The surface that the binder covers on its target, a phage integrase family protein from Actinomycetes, is formed by short helical stretches and neighbouring loops. It mixes exposed hydrophobic side chains with charged ones. The binder is a helical miniprotein of 74 residues.

Target sequence: MTDNDIAEAAAAATTPATRLTLALAAIHAARTTDIGQLLIDDIDLGNRRLTVAGRTRPLDDLTHEALLDWLDYRRATWPNTANPHLLINRLTAVRTCPVGRVWITKAFWGLEATLDRLHADRQLEESLTHGPDPLHLAAVFGLSPGTAIRYAAAARQLLDTPAEQHDPHS

Starting binder sequence: MTYEEFKEDLEYVMDEMGFPEELKKRGIERFKFEMSKYDEDSPEGMEKFFDSMDDQMKELYKEYLELKRKKEKQ

Predicted complex (target, then binder):
């Protein structure tokens, strides 16, 4: 991974959609399919909860900020959309289908990795009792050390929260 | 996902990012050729095609970045 690859990945992370996609993948270990399938109803802002692939977890501050930014942009851009998915684009806003695989993965093209490889790194949930290593995150995602530290801190906060066994929608 | 759904998604992304028309055309032709190596009527065949495309999409994006850098230096 080159310095130019890192710079391009950072530039790609400037949109609300890209920041949300990165947070979902890096912090909540969401796969490409999971990200595309997320519904507005999977987000519980009032209780600060997120349900991904049937698992409900607390929203970390970084993902929460990205969600608010994205939802503001989504409402301003497509106020009349009937699409139930969290992530939409100009093509899908007039449909009810999820956004496509290419559109999601473009956020990671400069990282030499796909969202599926990022899901392989999700083994952090299964093997880590110590929290994510910021240097490993920087290497995997091609992120600045400061951004990687923020993602690692958010993931540590999530792992430190006791497991919740509750119905996300009653 | 069908090849036509993939193609529509890819074309939308290339347009959104501002790819030059010649690069878009080359990219579509390249992926159409690659699709011919797989059985589009087989769900397993389509999964193998999509798995193979990650590297090729990264290569197409690298070509776009190189063209963009050359234009910015002129």
């Amino acid at each position: 991974m080159t310095d130019n690859d890192i710079a391009e990945a950072a530039a790609a992370a400037t949109t609300p959609a890209t920041r949300l996609t990165l947070a979902l993948a890096a912090i909540h270990a969401a796969r490409t399919t999971d990200i595309g399938q997320l519904l507005i109803d999977d987000i519980d802002l009032g209780n600060r909860r997120l349900t991904v692939a049937g698992r409900t977890r607390p929203l970390d501050d970084l993902t929460h900020e990205a969600l608010l930014d994205w939802l503001d942009y989504r409402r301003a851009t497509w106020p009349n959309t009937a699409n139930p998915h969290l992530l939409i684009n100009r093509l899908t806003a007039v449909r009810t289908c999820p956004v496509g695989r290419v559109w999601i993965t473009k956020a990671f093209w400069g990282l030499e990795a796909t969202l599926d490889r990022l899901h392989a790194d999700r083994q952090l949930e299964e093997s880590l009792t110590h929290g994510p290593d910021p240097l490993h995150l920087a290497a995997v995602f091609g992120l600045s050390p400061g951004t990687a530290i923020r993602y690692a801190a958010a993931a540590r906060q999530l792992l430190d929260t006791p497991a919740e066994q509750h119905d996300p929608h009653s | 996902m069908t090849y036509e759904e993939f193609k529509e998604d890819l074309e939308y992304v290339m347009d959104e990012m501002g790819f030059p028309e010649e690069l878009k055309k080359r990219g579509i032709e390249r992926f159409k050729f690659e699709m011919s190596k797989y059985d589009e009527d087989s769900p397993e065949g389509m999964e193998k095609f999509f798995d193979s495309m990650d590297d090729q999409m990264k290569e197409l994006y690298k070509e776009y970045l190189e063209l963009k850098r050359k234009k910015e230096k002129q």

All structures and binding outcomes here are computational estimates, and none has been measured. Each step alters the baseline, the best design so far. Residues belong to the binder unless assigned to the target.

## Step 1: Positions 9, 58 and 69

This step combines Asp9→Leu, Lys58→Glu and Arg69→Ile. Asp9, in helix 1, rests against target Gly100 and Val102 and hydrogen-bonds to the backbone of target Arg101, Val102 and Trp103. Lys58 and Arg69, in helix 3, only graze the target.

Predicted binding drops sharply, and no reliable complex emerges. Leucine's side chain cannot accept hydrogen bonds, a likely cause, though the other substitutions may contribute.

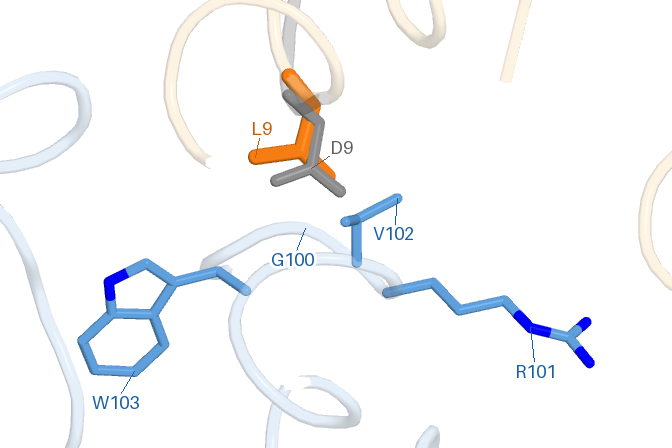
Asp9→Leu, overlaid on the earlier pose beside target Gly100 to Trp103, with the old side chain gray, the new one orange and target residues blue. These views use one predicted model apiece and draw its polar contacts as dashes; only those that persist from model to model count as bonds in the text.

## Step 2: Positions 1 and 9

Met1→Arg changes a terminal residue that brushes target Arg101, while Asp9→Arg replaces the backbone-binding carboxylate.

The pair appears highly unfavorable to predicted binding, leaving the binder's placement uncertain. Arginine donates hydrogen bonds where aspartate accepts them, and both new positive charges may be repelled by target Arg101.

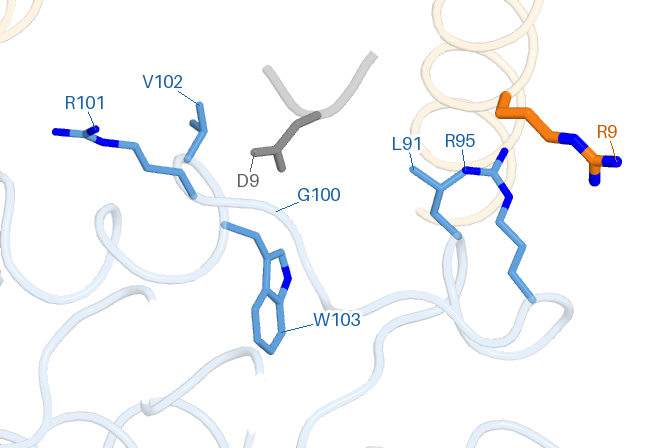
Asp9→Arg, overlaid on the earlier pose near target Arg95 and Gly100 to Trp103.

## Step 3: Positions 10, 54 and 57

The substitutions are Leu10→Glu, Asp54→Tyr and Met57→Gly. Leu10 and Met57 contact target Val102, with Met57 also reaching target Trp109. Asp54 forms a salt bridge with target Arg101.

Modelled affinity falls far below the baseline, with no dependable pose. Stripping away hydrophobic cover and a charge pair probably both hurt, and glycine may also loosen helix 3.

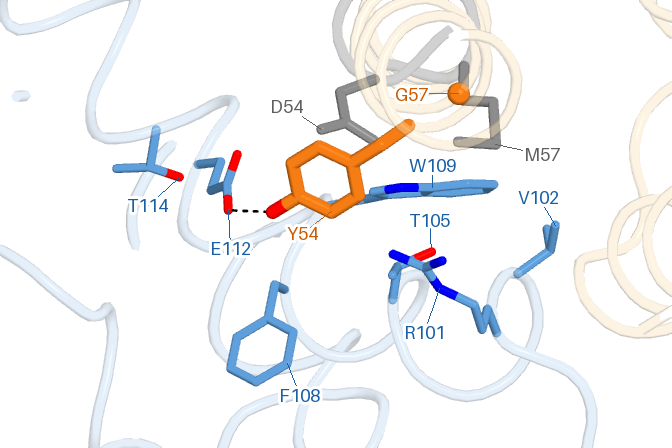
Asp54→Tyr and Met57→Gly near target Arg101, Val102 and Trp109.

## Step 4: Positions 12, 33 and 72

Tyr12→Phe accompanies Phe33→Glu and Glu72→Ala. Tyr12 lies against target Asn89, Arg90, Leu91 and Trp103 and hydrogen-bonds to the target's Arg90 backbone. The other two make no lasting target contact.

The swaps yield a stronger predicted binder, which becomes the baseline. Phe12 keeps the packing without the hydrogen bond, suggesting that the ring matters more than the hydroxyl. Phe50 now meets target Arg101 and Lys58 meets target Trp109, while Glu16 loses its salt bridge to target Lys106. No single substitution can be credited.

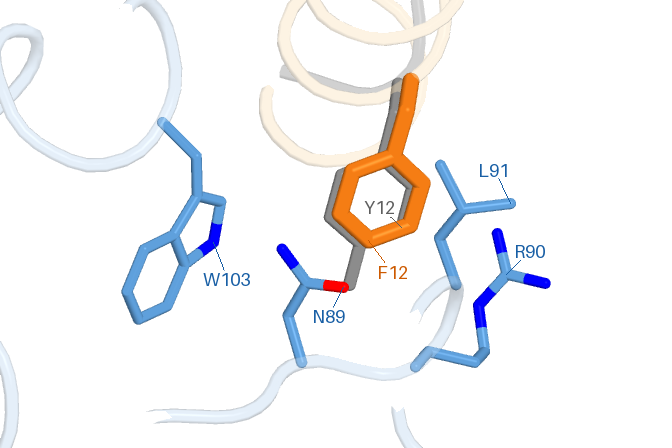
Tyr12→Phe beside target Asn89, Arg90, Leu91 and Trp103.

## Step 5: Positions 16, 50 and 54

Glu16→Phe replaces a hydrogen-bond partner of target Trp103. Phe50→Trp and Asp54→Pro alter the ring and the acid that contact target Arg101.

Binding is predicted to drop steeply, and the complex is poorly defined. The loss of polar partners may be responsible, compounded by proline's tendency to disrupt helices.

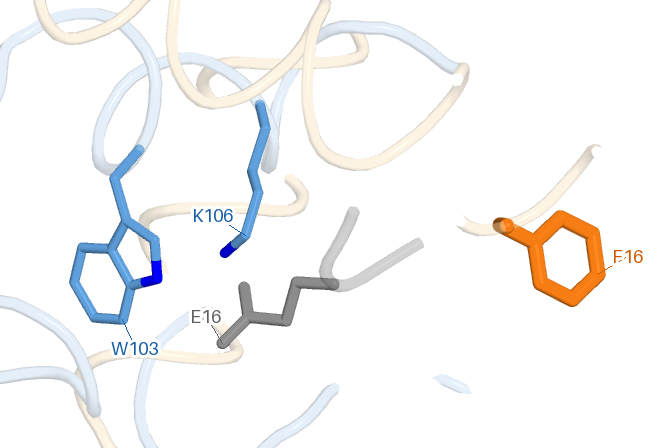
Glu16→Phe, overlaid on the earlier pose near target Trp103 and Lys106.

## Step 6: Positions 3 and 6

Tyr3→Phe and Phe6→Tyr exchange aromatic residues in helix 1. Tyr3 has no persistent target contact, whereas Phe6 leans on target Val102.

The exchange seems favorable to computed binding and is carried forward. Tyr6 still contacts target Val102, and Phe3 remains outside the interface. Met17 gains packing on target Lys106 as Met1 leaves target Arg101, but these changes do not clearly explain the improvement.

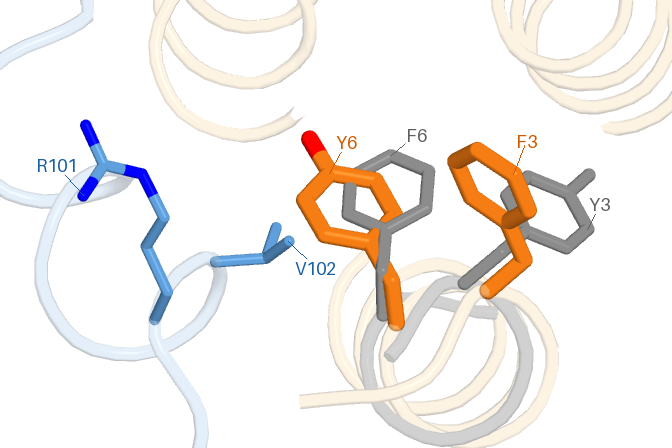
Phe6→Tyr and Tyr3→Phe, shown with target Arg101 and Val102.

## Step 7: Positions 8, 57 and 58

Glu8→Phe replaces the salt-bridge partner of target Arg95. Met57→Lys and Lys58→Glu change two residues lying against target Trp109.

Relative to the baseline, the set greatly lowers expected affinity. Phe8 contacts target Leu91 but cannot pair charges. Lys57 still reaches target Trp109, while Glu58 merely skims target Gly110. At target Lys106, Glu16 regains its salt bridge and Met17 loses contact. The broken charge pair and poorer covering of the tryptophan plausibly dominate.

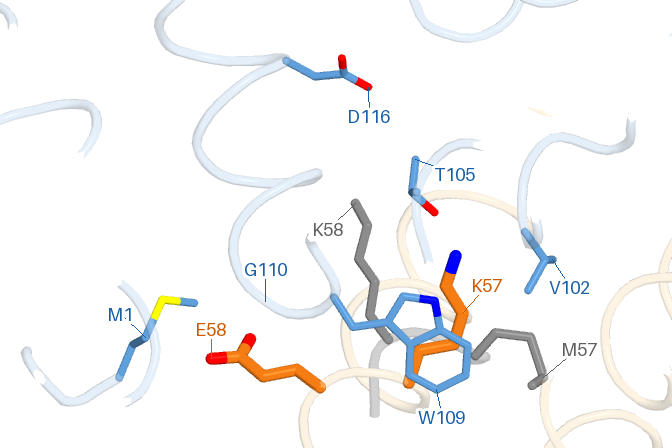
Lys58→Glu and Met57→Lys near target Trp109 and Gly110.

## Step 8: Positions 9, 13 and 54

Asp9→Ala and Asp54→Asn remove the acids that engage the target's backbone and its Arg101 side chain, respectively. Val13→Glu replaces a residue nestled among target Val102, Trp103, Lys106 and Trp109.

The result is a much weaker binder in the model. Ala9 loses the backbone bonds, Glu13 retains only target Val102 and Trp103, and Tyr6 and Leu10 leave that valine. Asn54 hydrogen-bonds to target Thr105, and Glu47 and Asp51 pair with target Arg101, but these additions apparently cannot offset the losses along helix 1.

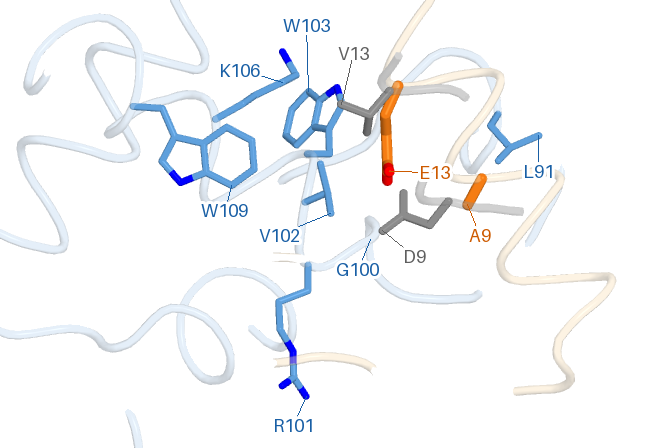
Val13→Glu and Asp9→Ala near target Gly100 to Trp103, Lys106 and Trp109.

## Step 9: Positions 9, 10 and 16

Asp9→Arg returns to the backbone-binding position. Leu10→Phe enlarges a neighbour of target Val102, and Glu16→Asp shortens the partner of target Trp103.

Computed binding falls heavily, without a credible pose. Arginine is shared with step 2, which makes the missing carboxylate a likely, though not isolated, cause.

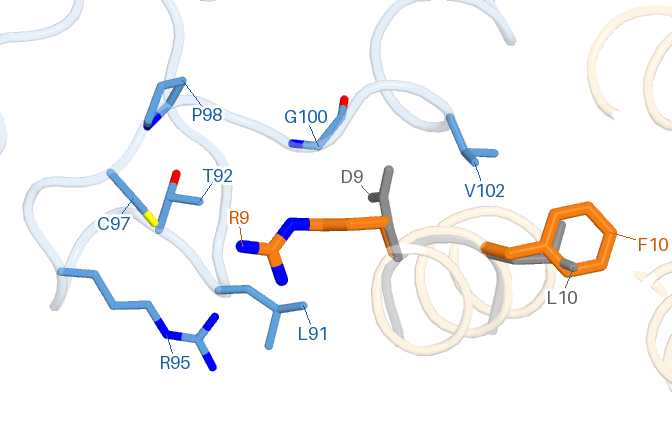
Asp9→Arg and Leu10→Phe, overlaid on the earlier pose near target Arg95, Gly100 and Val102.

## Step 10: Positions 3, 20 and 50

Phe3→His and Pro20→Ser alter residues without stable target contacts, the latter in a loop. Phe50→Tyr adds a hydroxyl to the ring against target Arg101.

These changes look strongly unfavorable to modelled binding, and no convincing arrangement is found. The contacts offer little explanation, although an effect on the binder's own fold is possible.

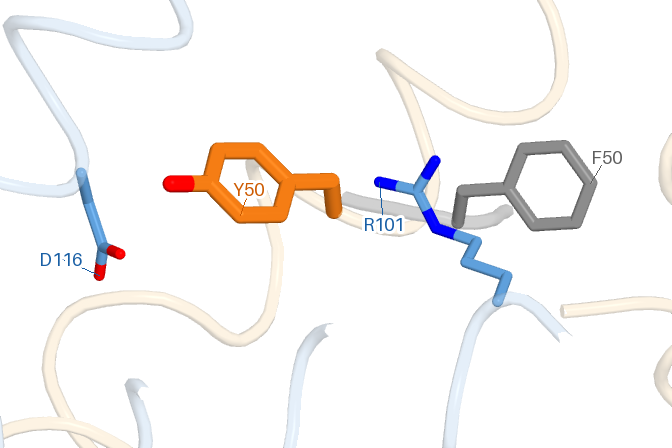
Phe50→Tyr, overlaid on the earlier pose near target Arg101 and Asp116.

## Step 11: Positions 6 and 10

Tyr6→Leu and Leu10→Phe move the aromatic ring one helical turn along. Both original residues press against target Val102.

Predicted affinity sinks well below the baseline. Neither replacement holds contact with the target, and Met17 leaves target Lys106. Since both new side chains are hydrophobic, the fit around the valine appears to depend on shape.

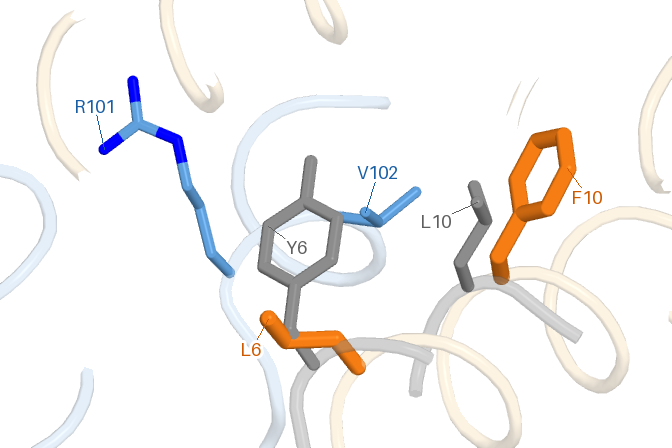
Tyr6→Leu and Leu10→Phe, shown with target Arg101 and Val102.

## Step 12: Positions 50, 52 and 59

Phe50→Asn, Ser52→Leu and Glu59→Lys all fall in helix 3. Of the original residues, only Phe50 consistently touches the target, at its Arg101.

The substitutions are expected to make a stronger binder, and this design becomes the baseline. Asn50 keeps the arginine contact, while Leu52 and Lys59 stay clear of the target. Lys58 gains contact with target Thr114, and Leu65 with target Glu8. Helix 3 may be seated better, though the individual contributions are unresolved.

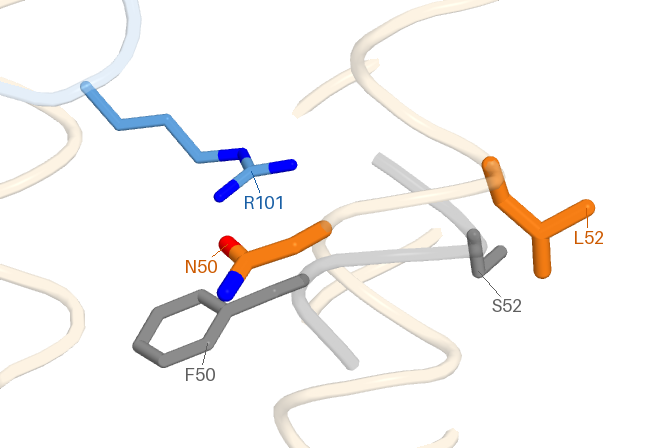
Phe50→Asn and Ser52→Leu, shown with target Arg101.

## Step 13: Positions 9, 57 and 61

Asp9→Glu lengthens the backbone-binding acid. Met57→Gln and Tyr61→Trp replace residues resting on target Trp109.

Predicted binding declines markedly, and the pose shifts. Glu9 still bonds to the backbone of target Arg101 and Val102 but misses target Trp103. Gln57 and Trp61 both contact target Trp109, the former adding a hydrogen bond, yet Glu8, Leu10 and Lys58 each lose packing. The acid's length may matter as well as its charge, though the bulkier ring could also displace the binder.

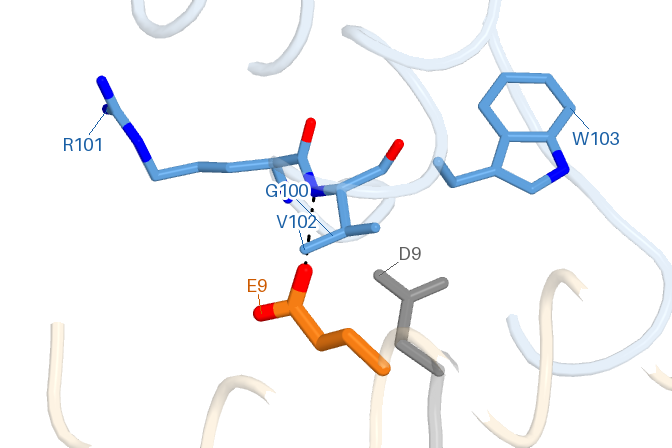
Asp9→Glu beside target Gly100 to Trp103.

## Step 14: Positions 6 and 16

Tyr6→Lys replaces the ring on target Val102, and Glu16→Met replaces the hydrogen-bond partner of target Trp103.

The combination seems very unfavorable to computed binding, giving no trustworthy complex. Lysine probably covers the valine poorly, and methionine is a weak hydrogen-bond acceptor.

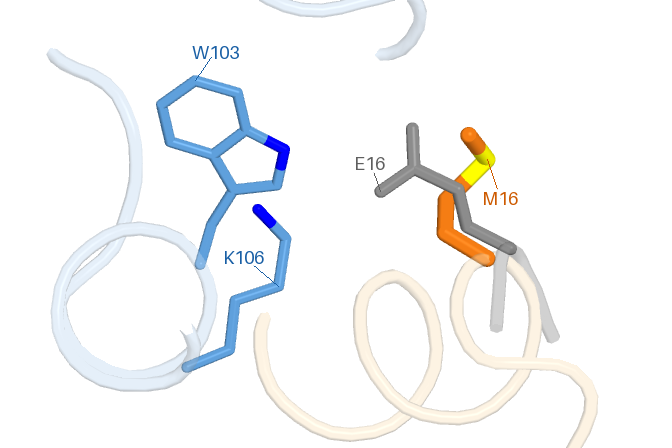
Glu16→Met, overlaid on the earlier pose near target Trp103 and Lys106.

## Step 15: Positions 13, 17 and 50

Val13→Tyr and Met17→Ile alter residues whose contacts include target Lys106 and Trp109. Asn50→Glu places an acid beside target Arg101.

Modelled affinity is far lower than the baseline's, and the binder moves. Neither Tyr13 nor Ile17 reaches target Trp109, and Glu50 makes only glancing contact. Asp9 and Glu16 gain salt bridges to target Arg95 and Lys106, respectively, but Asp9 loses its bond to the target's Arg101 backbone and Tyr6 leaves target Val102. Tyrosine may be too large for position 13.

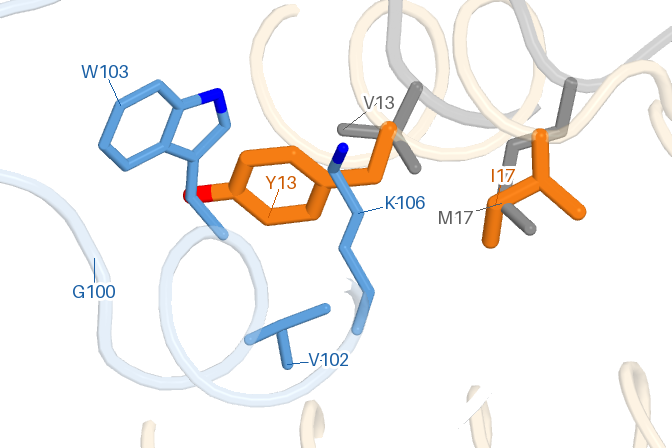
Val13→Tyr and Met17→Ile near target Val102, Trp103 and Lys106, with the old binder overlaid on the new pose.

## The resulting design

The best design overall comes from step 12 and retains the substitutions of steps 4 and 6. Its interface is confidently modelled, and its predicted binding far exceeds that of the starting design.

Final binder sequence: MTFEEYKEDLEFVMDEMGFPEELKKRGIERFKEEMSKYDEDSPEGMEKFNDLMDDQMKKLYKEYLELKRKKAKQ

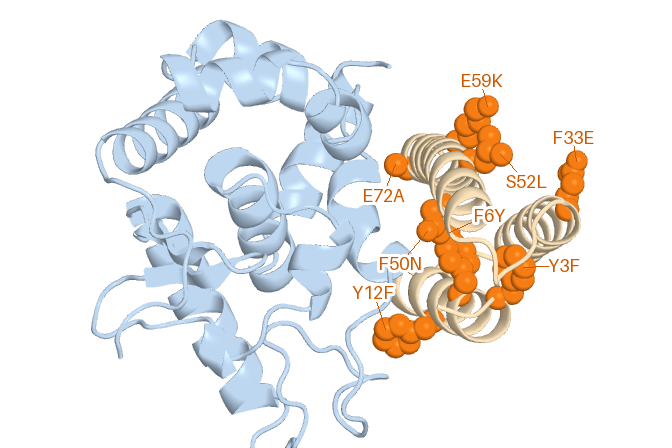
The final complex, with the target pale blue, the binder pale orange and side chains that differ from the start as orange spheres.

## What the target asks of a binder

Because substitutions always come in groups, preferences at single positions remain inferences. In helix 1, the predictions favor aspartate at position 9 to bind the backbone of target Arg101 to Trp103. Around target Val102, they favor an aromatic ring at 6, leucine at 10 and a compact valine at 13. A ring at 12 covers target Leu91 and Trp103 without needing a hydroxyl, while glutamates at 8 and 16 engage target Arg95 and Trp103.

Target Trp109 is best covered by Val13 and Met17 together with Met57, Lys58 and Tyr61 from helix 3. Target Arg101 is suited by aspartate at 54, with asparagine accommodated at 50.

The predictions argue against replacing Asp9, even with glutamate, against introducing charge at the hydrophobic positions 6, 10, 13 and 57, and against glycine or proline within helix 3. Extra salt bridges do not appear to compensate for disturbed packing and lost backbone hydrogen bonds.